# Mutating a nanobody against a DUF4258 protein

The target was the DUF4258 domain-containing protein of Lichenibacterium minor.

Target sequence: MKERLRMAQANYKTETGVVRSVAANPSCHWIWTRHAREEMRNDQRVIADIQHALTNGHVDLIERKQDDVWRVLGRDLDGKPCGVACAVDEDIPSIKVITTF

Starting nanobody, numbered sequentially along the chain: QVQLVESGGGLVQAGGSLRLSCTASGYTPWIPEMAWYRQAPGKERELVAAIKYFGDTKYADSVKGRFTISRDNTKNTVSLQMDSLKPEDTAVYYCNAKRFDLEYLGDEDFWGQGTQVTVSS

A model of the two together, with the target as the first chain:
Amino acid sequence: MKERLRMAQANYKTETGVVRSVAANPSCHWIWTRHAREEMRNDQRVIADIQHALTNGHVDLIERKQDDVWRVLGRDLDGKPCGVACAVDEDIPSIKVITTF
Amino acid sequence: QVQLVESGGGLVQAGGSLRLSCTASGYTPWIPEMAWYRQAPGKERELVAAIKYFGDTKYADSVKGRFTISRDNTKNTVSLQMDSLKPEDTAVYYCNAKRFDLEYLGDEDFWGQGTQVTVSS
């Protein structure tokens, strides 16, 4: 089987490790968009719910535009499925939470 | 950009069933919610059912127990199974998708053209 076929089904293992590590880093700088805060209110989620989902979730999609946007699927502190659209910078370190769902 | 294609409407006798289907076309991974609305002659458009990305649902009181909404996130398809249909369910049914726009950081609503459901007695 060719390596390209396996790469086309990429599971984002490296990026999953990056987002989990950055989200768990006590020095991480967190940026929250207005839309993210509104969706969190609508879903009755607090910051800790989103940080938990990012620390324990996995990256299932990256939309590559001017800035890469990662979709992380995880669970909130109530155990409910939780999706997060975010931009991750490993070097600052920082996470911008663009929206949740 | 997002186009919604509906199918499954038609004429059915009271007590019958229909299944509506709607697919969002294009590359759009950011659809956190899909829904069905309906508009009967002489009435305002109303929500029938909505479903979030992970399957959380809500239904109008008038359809609870008779209608079931579902979605397939790999196909961006939303379906509405309509059982025990009544003449009062006669309406044009519209598919709705709420897309999150990464550039504007806001929600956009997309609507299908509508499909007629007619329930005869």

All structures and outcomes here came from computation rather than experiment.

1. Y53S changed a CDR2 tyrosine that hydrogen-bonded to target R71 and lay against F101. Compared with the starting nanobody, the initial reference, it gave much looser predicted binding. No reliable complex emerged, probably because serine kept a hydroxyl but lacked the ring's reach and surface.

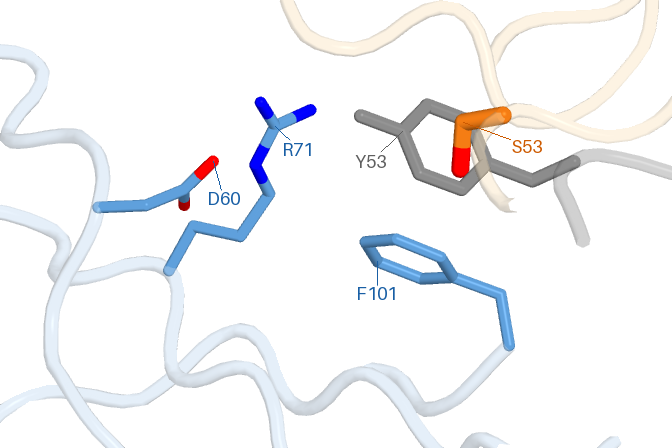
Y53S near target D60, R71 and F101, with the old side chain gray, the new one orange and target residues blue. These views use one predicted model apiece and draw its polar contacts as dashes; the description keeps to bonds found in a majority of the models.

2. Y53N put an amide in place of the same tyrosine. The predicted outcome was a large loss, again without a credible pose. Asparagine can hydrogen-bond, but was presumably too short to span target R71 and F101.

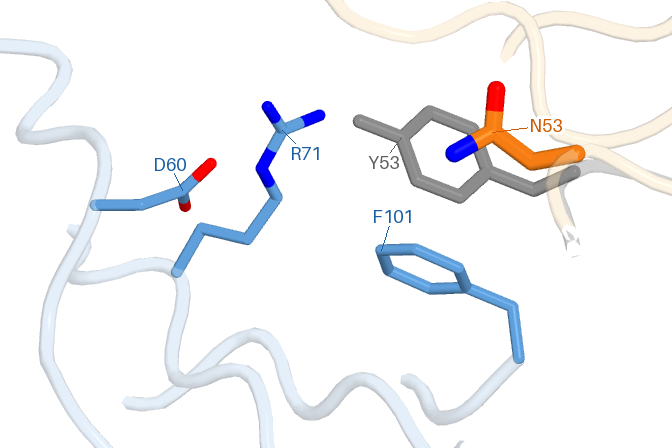
Y53N beside target D60, R71 and F101.

3. E33R+F54Y combined a charge reversal in CDR1, where E33 made no lasting contact, with a change to the CDR2 ring nestled against target L73, P81, C82, G83 and F101. The pair seemed to diminish predicted affinity sharply. The nanobody could not be placed reliably, and either mutation could have been responsible.

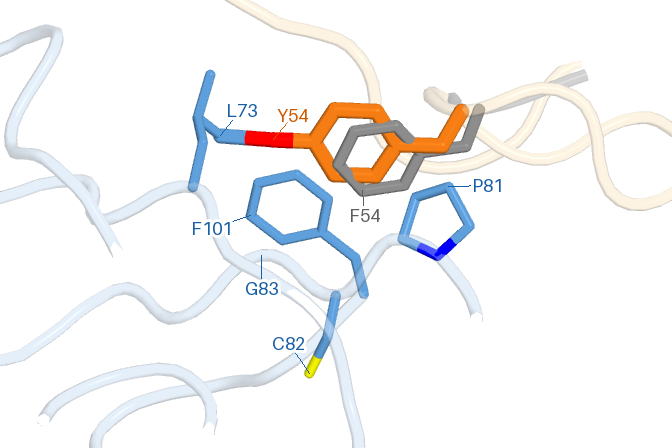
F54Y among target L73, P81, C82, G83 and F101.

4. F54Y+L102R paired that tyrosine with a replacement of the CDR3 leucine resting on target E63 and V69. Modelled binding was far looser than for the reference, with no dependable pose. Both variants containing F54Y suggested that a hydroxyl suited this largely nonpolar patch poorly, though neither isolated it.

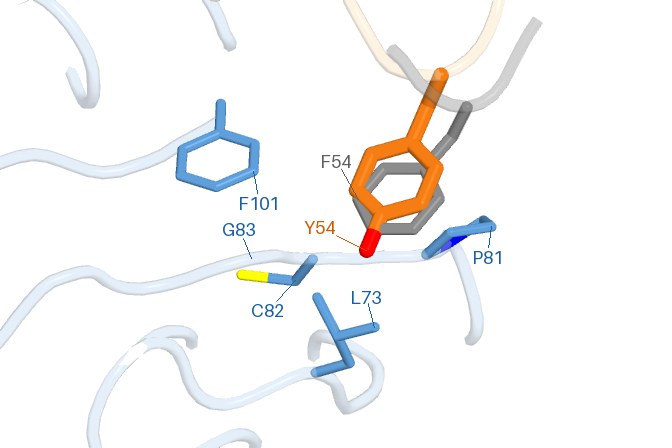
F54Y at the target patch of L73, P81, C82, G83 and F101.

5. Y53R returned to the tyrosine touching target R71 and F101. The computed result was a severe loss, and no convincing complex formed. Arginine had the length, but would have traded an aromatic ring for a positive charge beside R71.

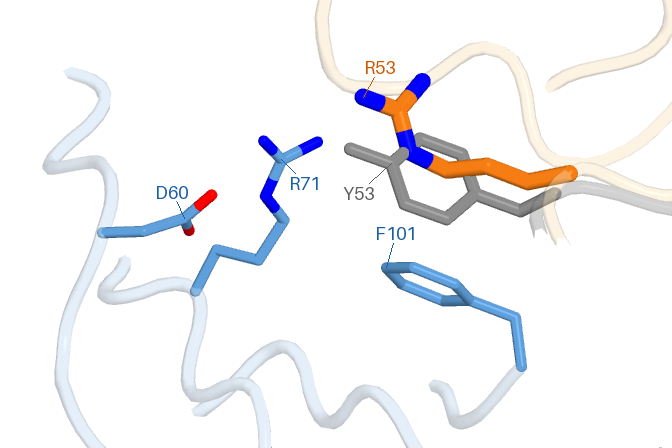
Y53R with target D60, R71 and F101.

6. D56Y replaced a CDR2 aspartate that had no persistent target contact. It appeared to cut predicted affinity greatly. The tyrosine found no partner either, and binder F54 lost touch with target L73. The loop may have been disturbed, but the contacts hardly accounted for so large a drop.

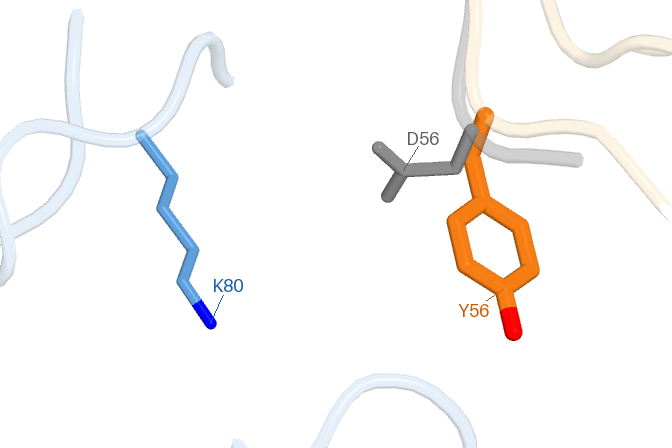
D56Y near target K80.

7. P32Y+G106Q changed a CDR1 proline that grazed target F101 and a CDR3 glycine that grazed H35. Predicted binding tightened, and this variant became the reference. Neither new side chain engaged the target steadily, but binder Y27 gained a hydrogen bond to target E63, while binder F54 lost L73. The benefit was probably indirect and could not be assigned to either mutation.

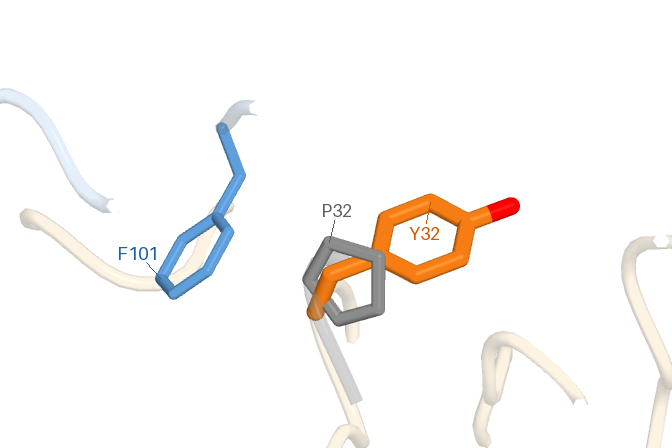
P32Y near target F101.

8. K52L+F100W altered the CDR2 lysine salt-bridged to target D43 and the CDR3 ring seated on H35, I98 and T99. The predicted outcome was a heavy loss, with no trustworthy pose. Leucine could not keep the salt bridge and tryptophan may have been too bulky, but their effects were not separated.

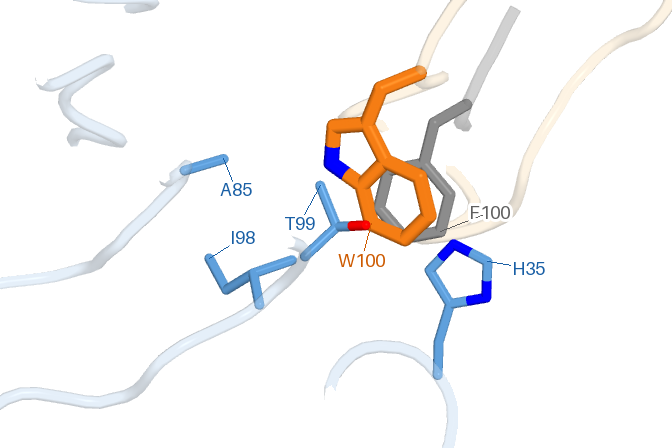
F100W among target H35, A85, I98 and T99.

9. Y32F+K52R removed the hydroxyl from the unengaged Y32 and lengthened the side chain paired with target D43. Together they enhanced predicted affinity, and both were carried forward. R52 kept the salt bridge, and F32 still had no stable contact. Arginine's broad charged group may have met the carboxylate better, but the contacts left the gain unexplained.

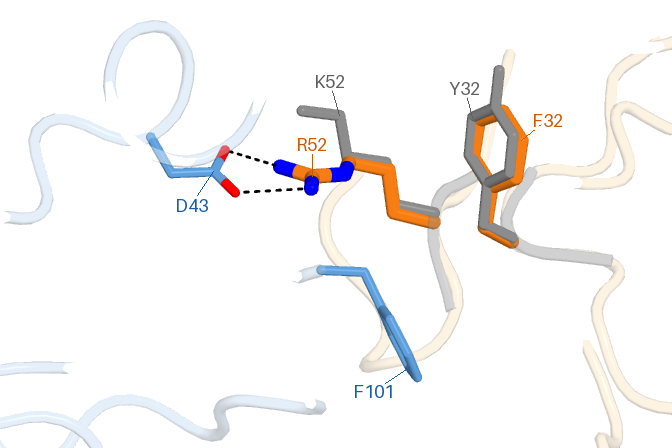
K52R and Y32F with target D43 and F101.

10. P29F+Y53S changed the CDR1 proline that touched target L61 and hydrogen-bonded through its backbone to R71, along with the tyrosine lying on R71 and F101. Modelled binding was much weaker, and the pose was unresolved. Y53S had done as much alone, so this said little about P29F.

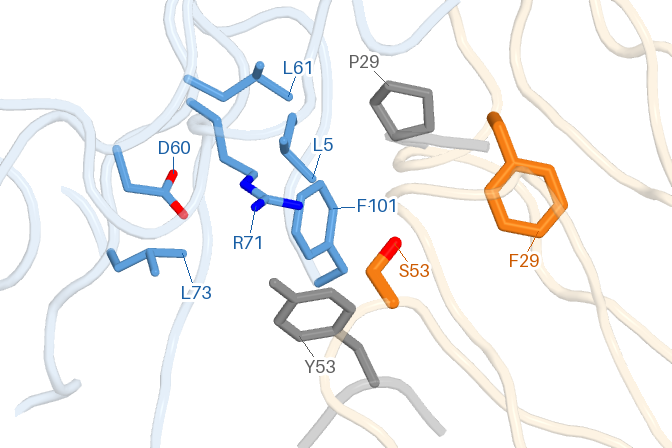
Y53S and P29F near target L61, R71 and F101.

11. P29D placed an acid at that same site beside target L61 and R71. The predicted outcome was essentially no change, and the reference kept its proline. Aspartate preserved the L61 contact and backbone hydrogen bond and added a salt bridge to target R4. It also sat near target E63, whose like charge may have cancelled the benefit.

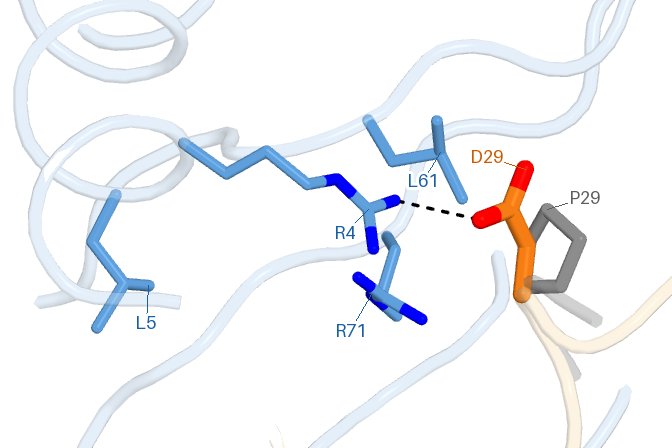
P29D with target R4, L5, L61 and R71.

12. Y27S shortened the CDR1 tyrosine that leaned on and hydrogen-bonded to target E63. It seemed to leave predicted affinity intact and was not adopted. Serine made no lasting contact, so the tyrosine's interaction with E63 had apparently been worth little.

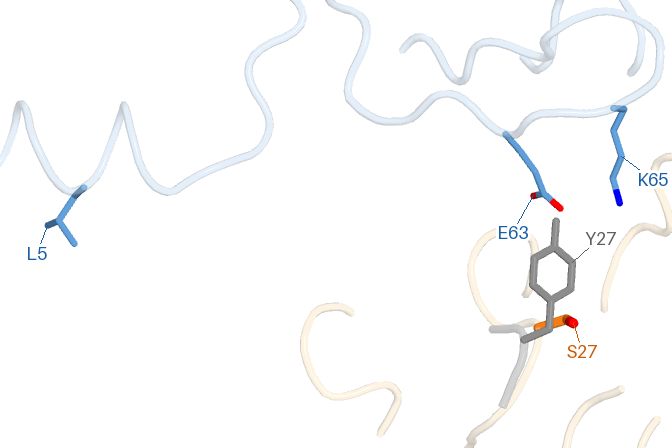
Y27S near target L5, E63 and K65.

13. Y27F removed only the hydroxyl from that partner of target E63. Computed binding was tighter than for the reference, which this variant replaced. F27 now lay against target L61, and binder F32 settled onto F101. Nonpolar contact at these sites probably paid better than the dispensable hydrogen bond.

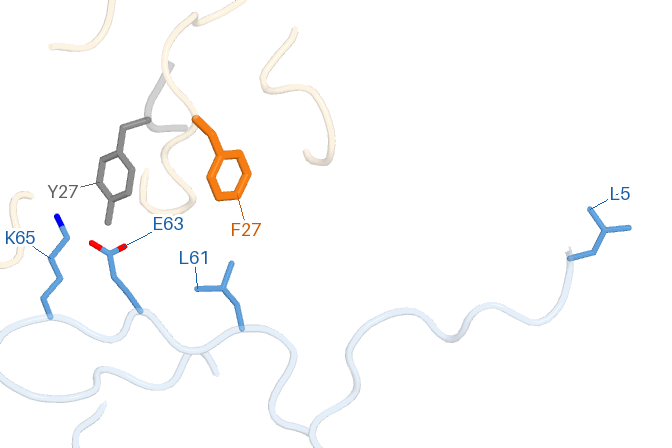
Y27F with target L5, L61, E63 and K65.

14. F100I exchanged the ring on target H35, I98 and T99 for a branched aliphatic side chain. The predicted result was a large loss. Isoleucine retained only H35, and binder L102 lost target E63, although binder L105 picked up T33. The smaller side chain likely could not fill the space the flat ring had occupied.

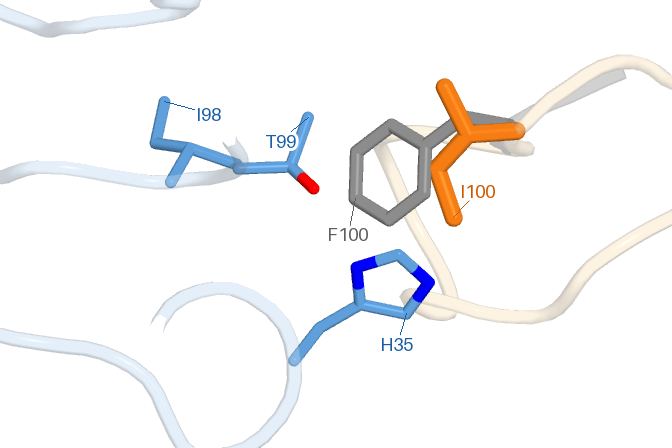
F100I beside target H35, I98 and T99.

15. Y53R+D107Y changed the tyrosine on target R71 and F101 and the CDR3 aspartate that hydrogen-bonded to H35 near the like-charged E39. The pair lowered predicted affinity steeply. R53 still touched F101 but brought its charge close to R71, while Y107 lay against H35 and E39 without the hydrogen bond. Binder F32 gained target T99, but F27 lost L61, and F54 lost L73 and G83. Repulsion from R71 was a plausible cause, given the earlier Y53R result, leaving D107Y unjudged.

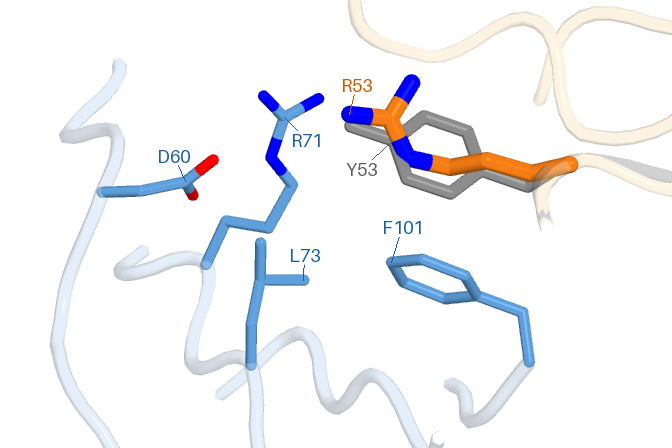
Y53R among target D60, R71, L73 and F101.

16. F27I+F32Y altered the CDR1 rings resting on target L61 and F101, respectively. Predicted binding was far looser than for the reference. The nanobody shifted on the target, and neither new residue held a contact. The phenylalanines may have steadied the pose, though their shares could not be separated.

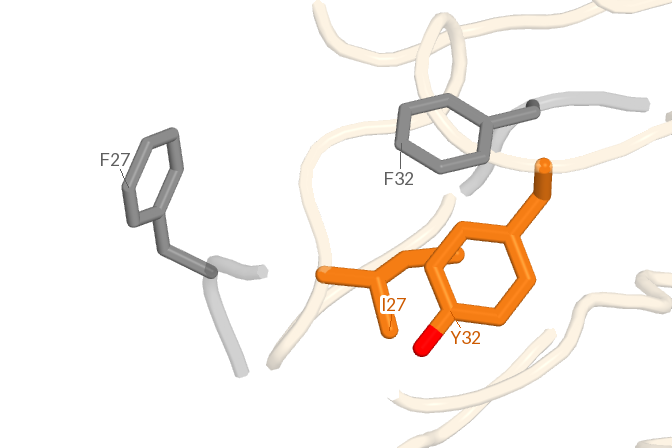
F32Y and F27I, with the old binder laid onto the new pose and no target residue close enough to draw.

17. P29N+W30D replaced the proline at target L61 and R71 and the CDR1 tryptophan that covered L61, E63, V69, R71 and A85 and hydrogen-bonded to E63. The computed outcome was a major loss, with no reliable complex. Since position 29 had tolerated aspartate, W30D was the likelier cause, removing a broad ring and putting an acid near E63.

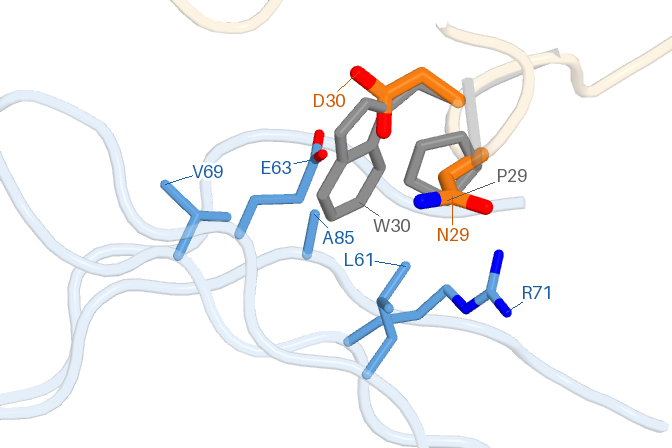
W30D and P29N near target L61, E63, V69, R71 and A85.

The best design was variant 13, which carried Y27F+P32F+K52R+G106Q. It had a confidently modelled interface and was predicted to bind far better than the starting nanobody.

Final sequence: QVQLVESGGGLVQAGGSLRLSCTASGFTPWIFEMAWYRQAPGKERELVAAIRYFGDTKYADSVKGRFTISRDNTKNTVSLQMDSLKPEDTAVYYCNAKRFDLEYLQDEDFWGQGTQVTVSS

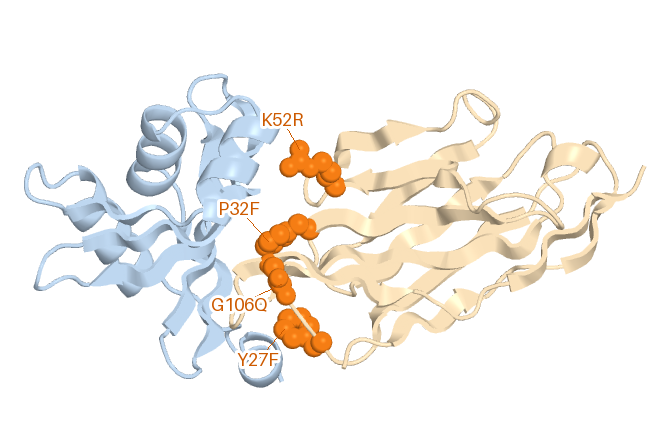
The final complex, with the target pale blue, the binder pale orange and side chains differing from the start as orange spheres.

For this target, the predictions favored aromatic side chains spread over its strands. Binder Y53 on target R71 and F101, and F100 on H35, I98 and T99, had the clearest support from single mutations. Binder W30 over the L61 and V69 region and F54 on the patch around L73 and P81 also looked important, though they were changed only in pairs. Around this core, the models favored binder phenylalanines at 27 and 32, reaching target L61 and F101, and a positive residue at 52 facing D43, with arginine in the best design. Binder L102 on target E63 and V69 and D107 on H35 completed the interface without being tested alone, while position 29 accepted proline or aspartate with its backbone bond to R71 intact.

The predictions argued against small polar or positive residues at 53, isoleucine at 100, tyrosine at 56 and, less certainly, a hydroxyl at 54 or an acid at 30. An extra salt bridge or hydrogen bond did not by itself improve predicted binding, and keeping the rings seated appeared to matter more.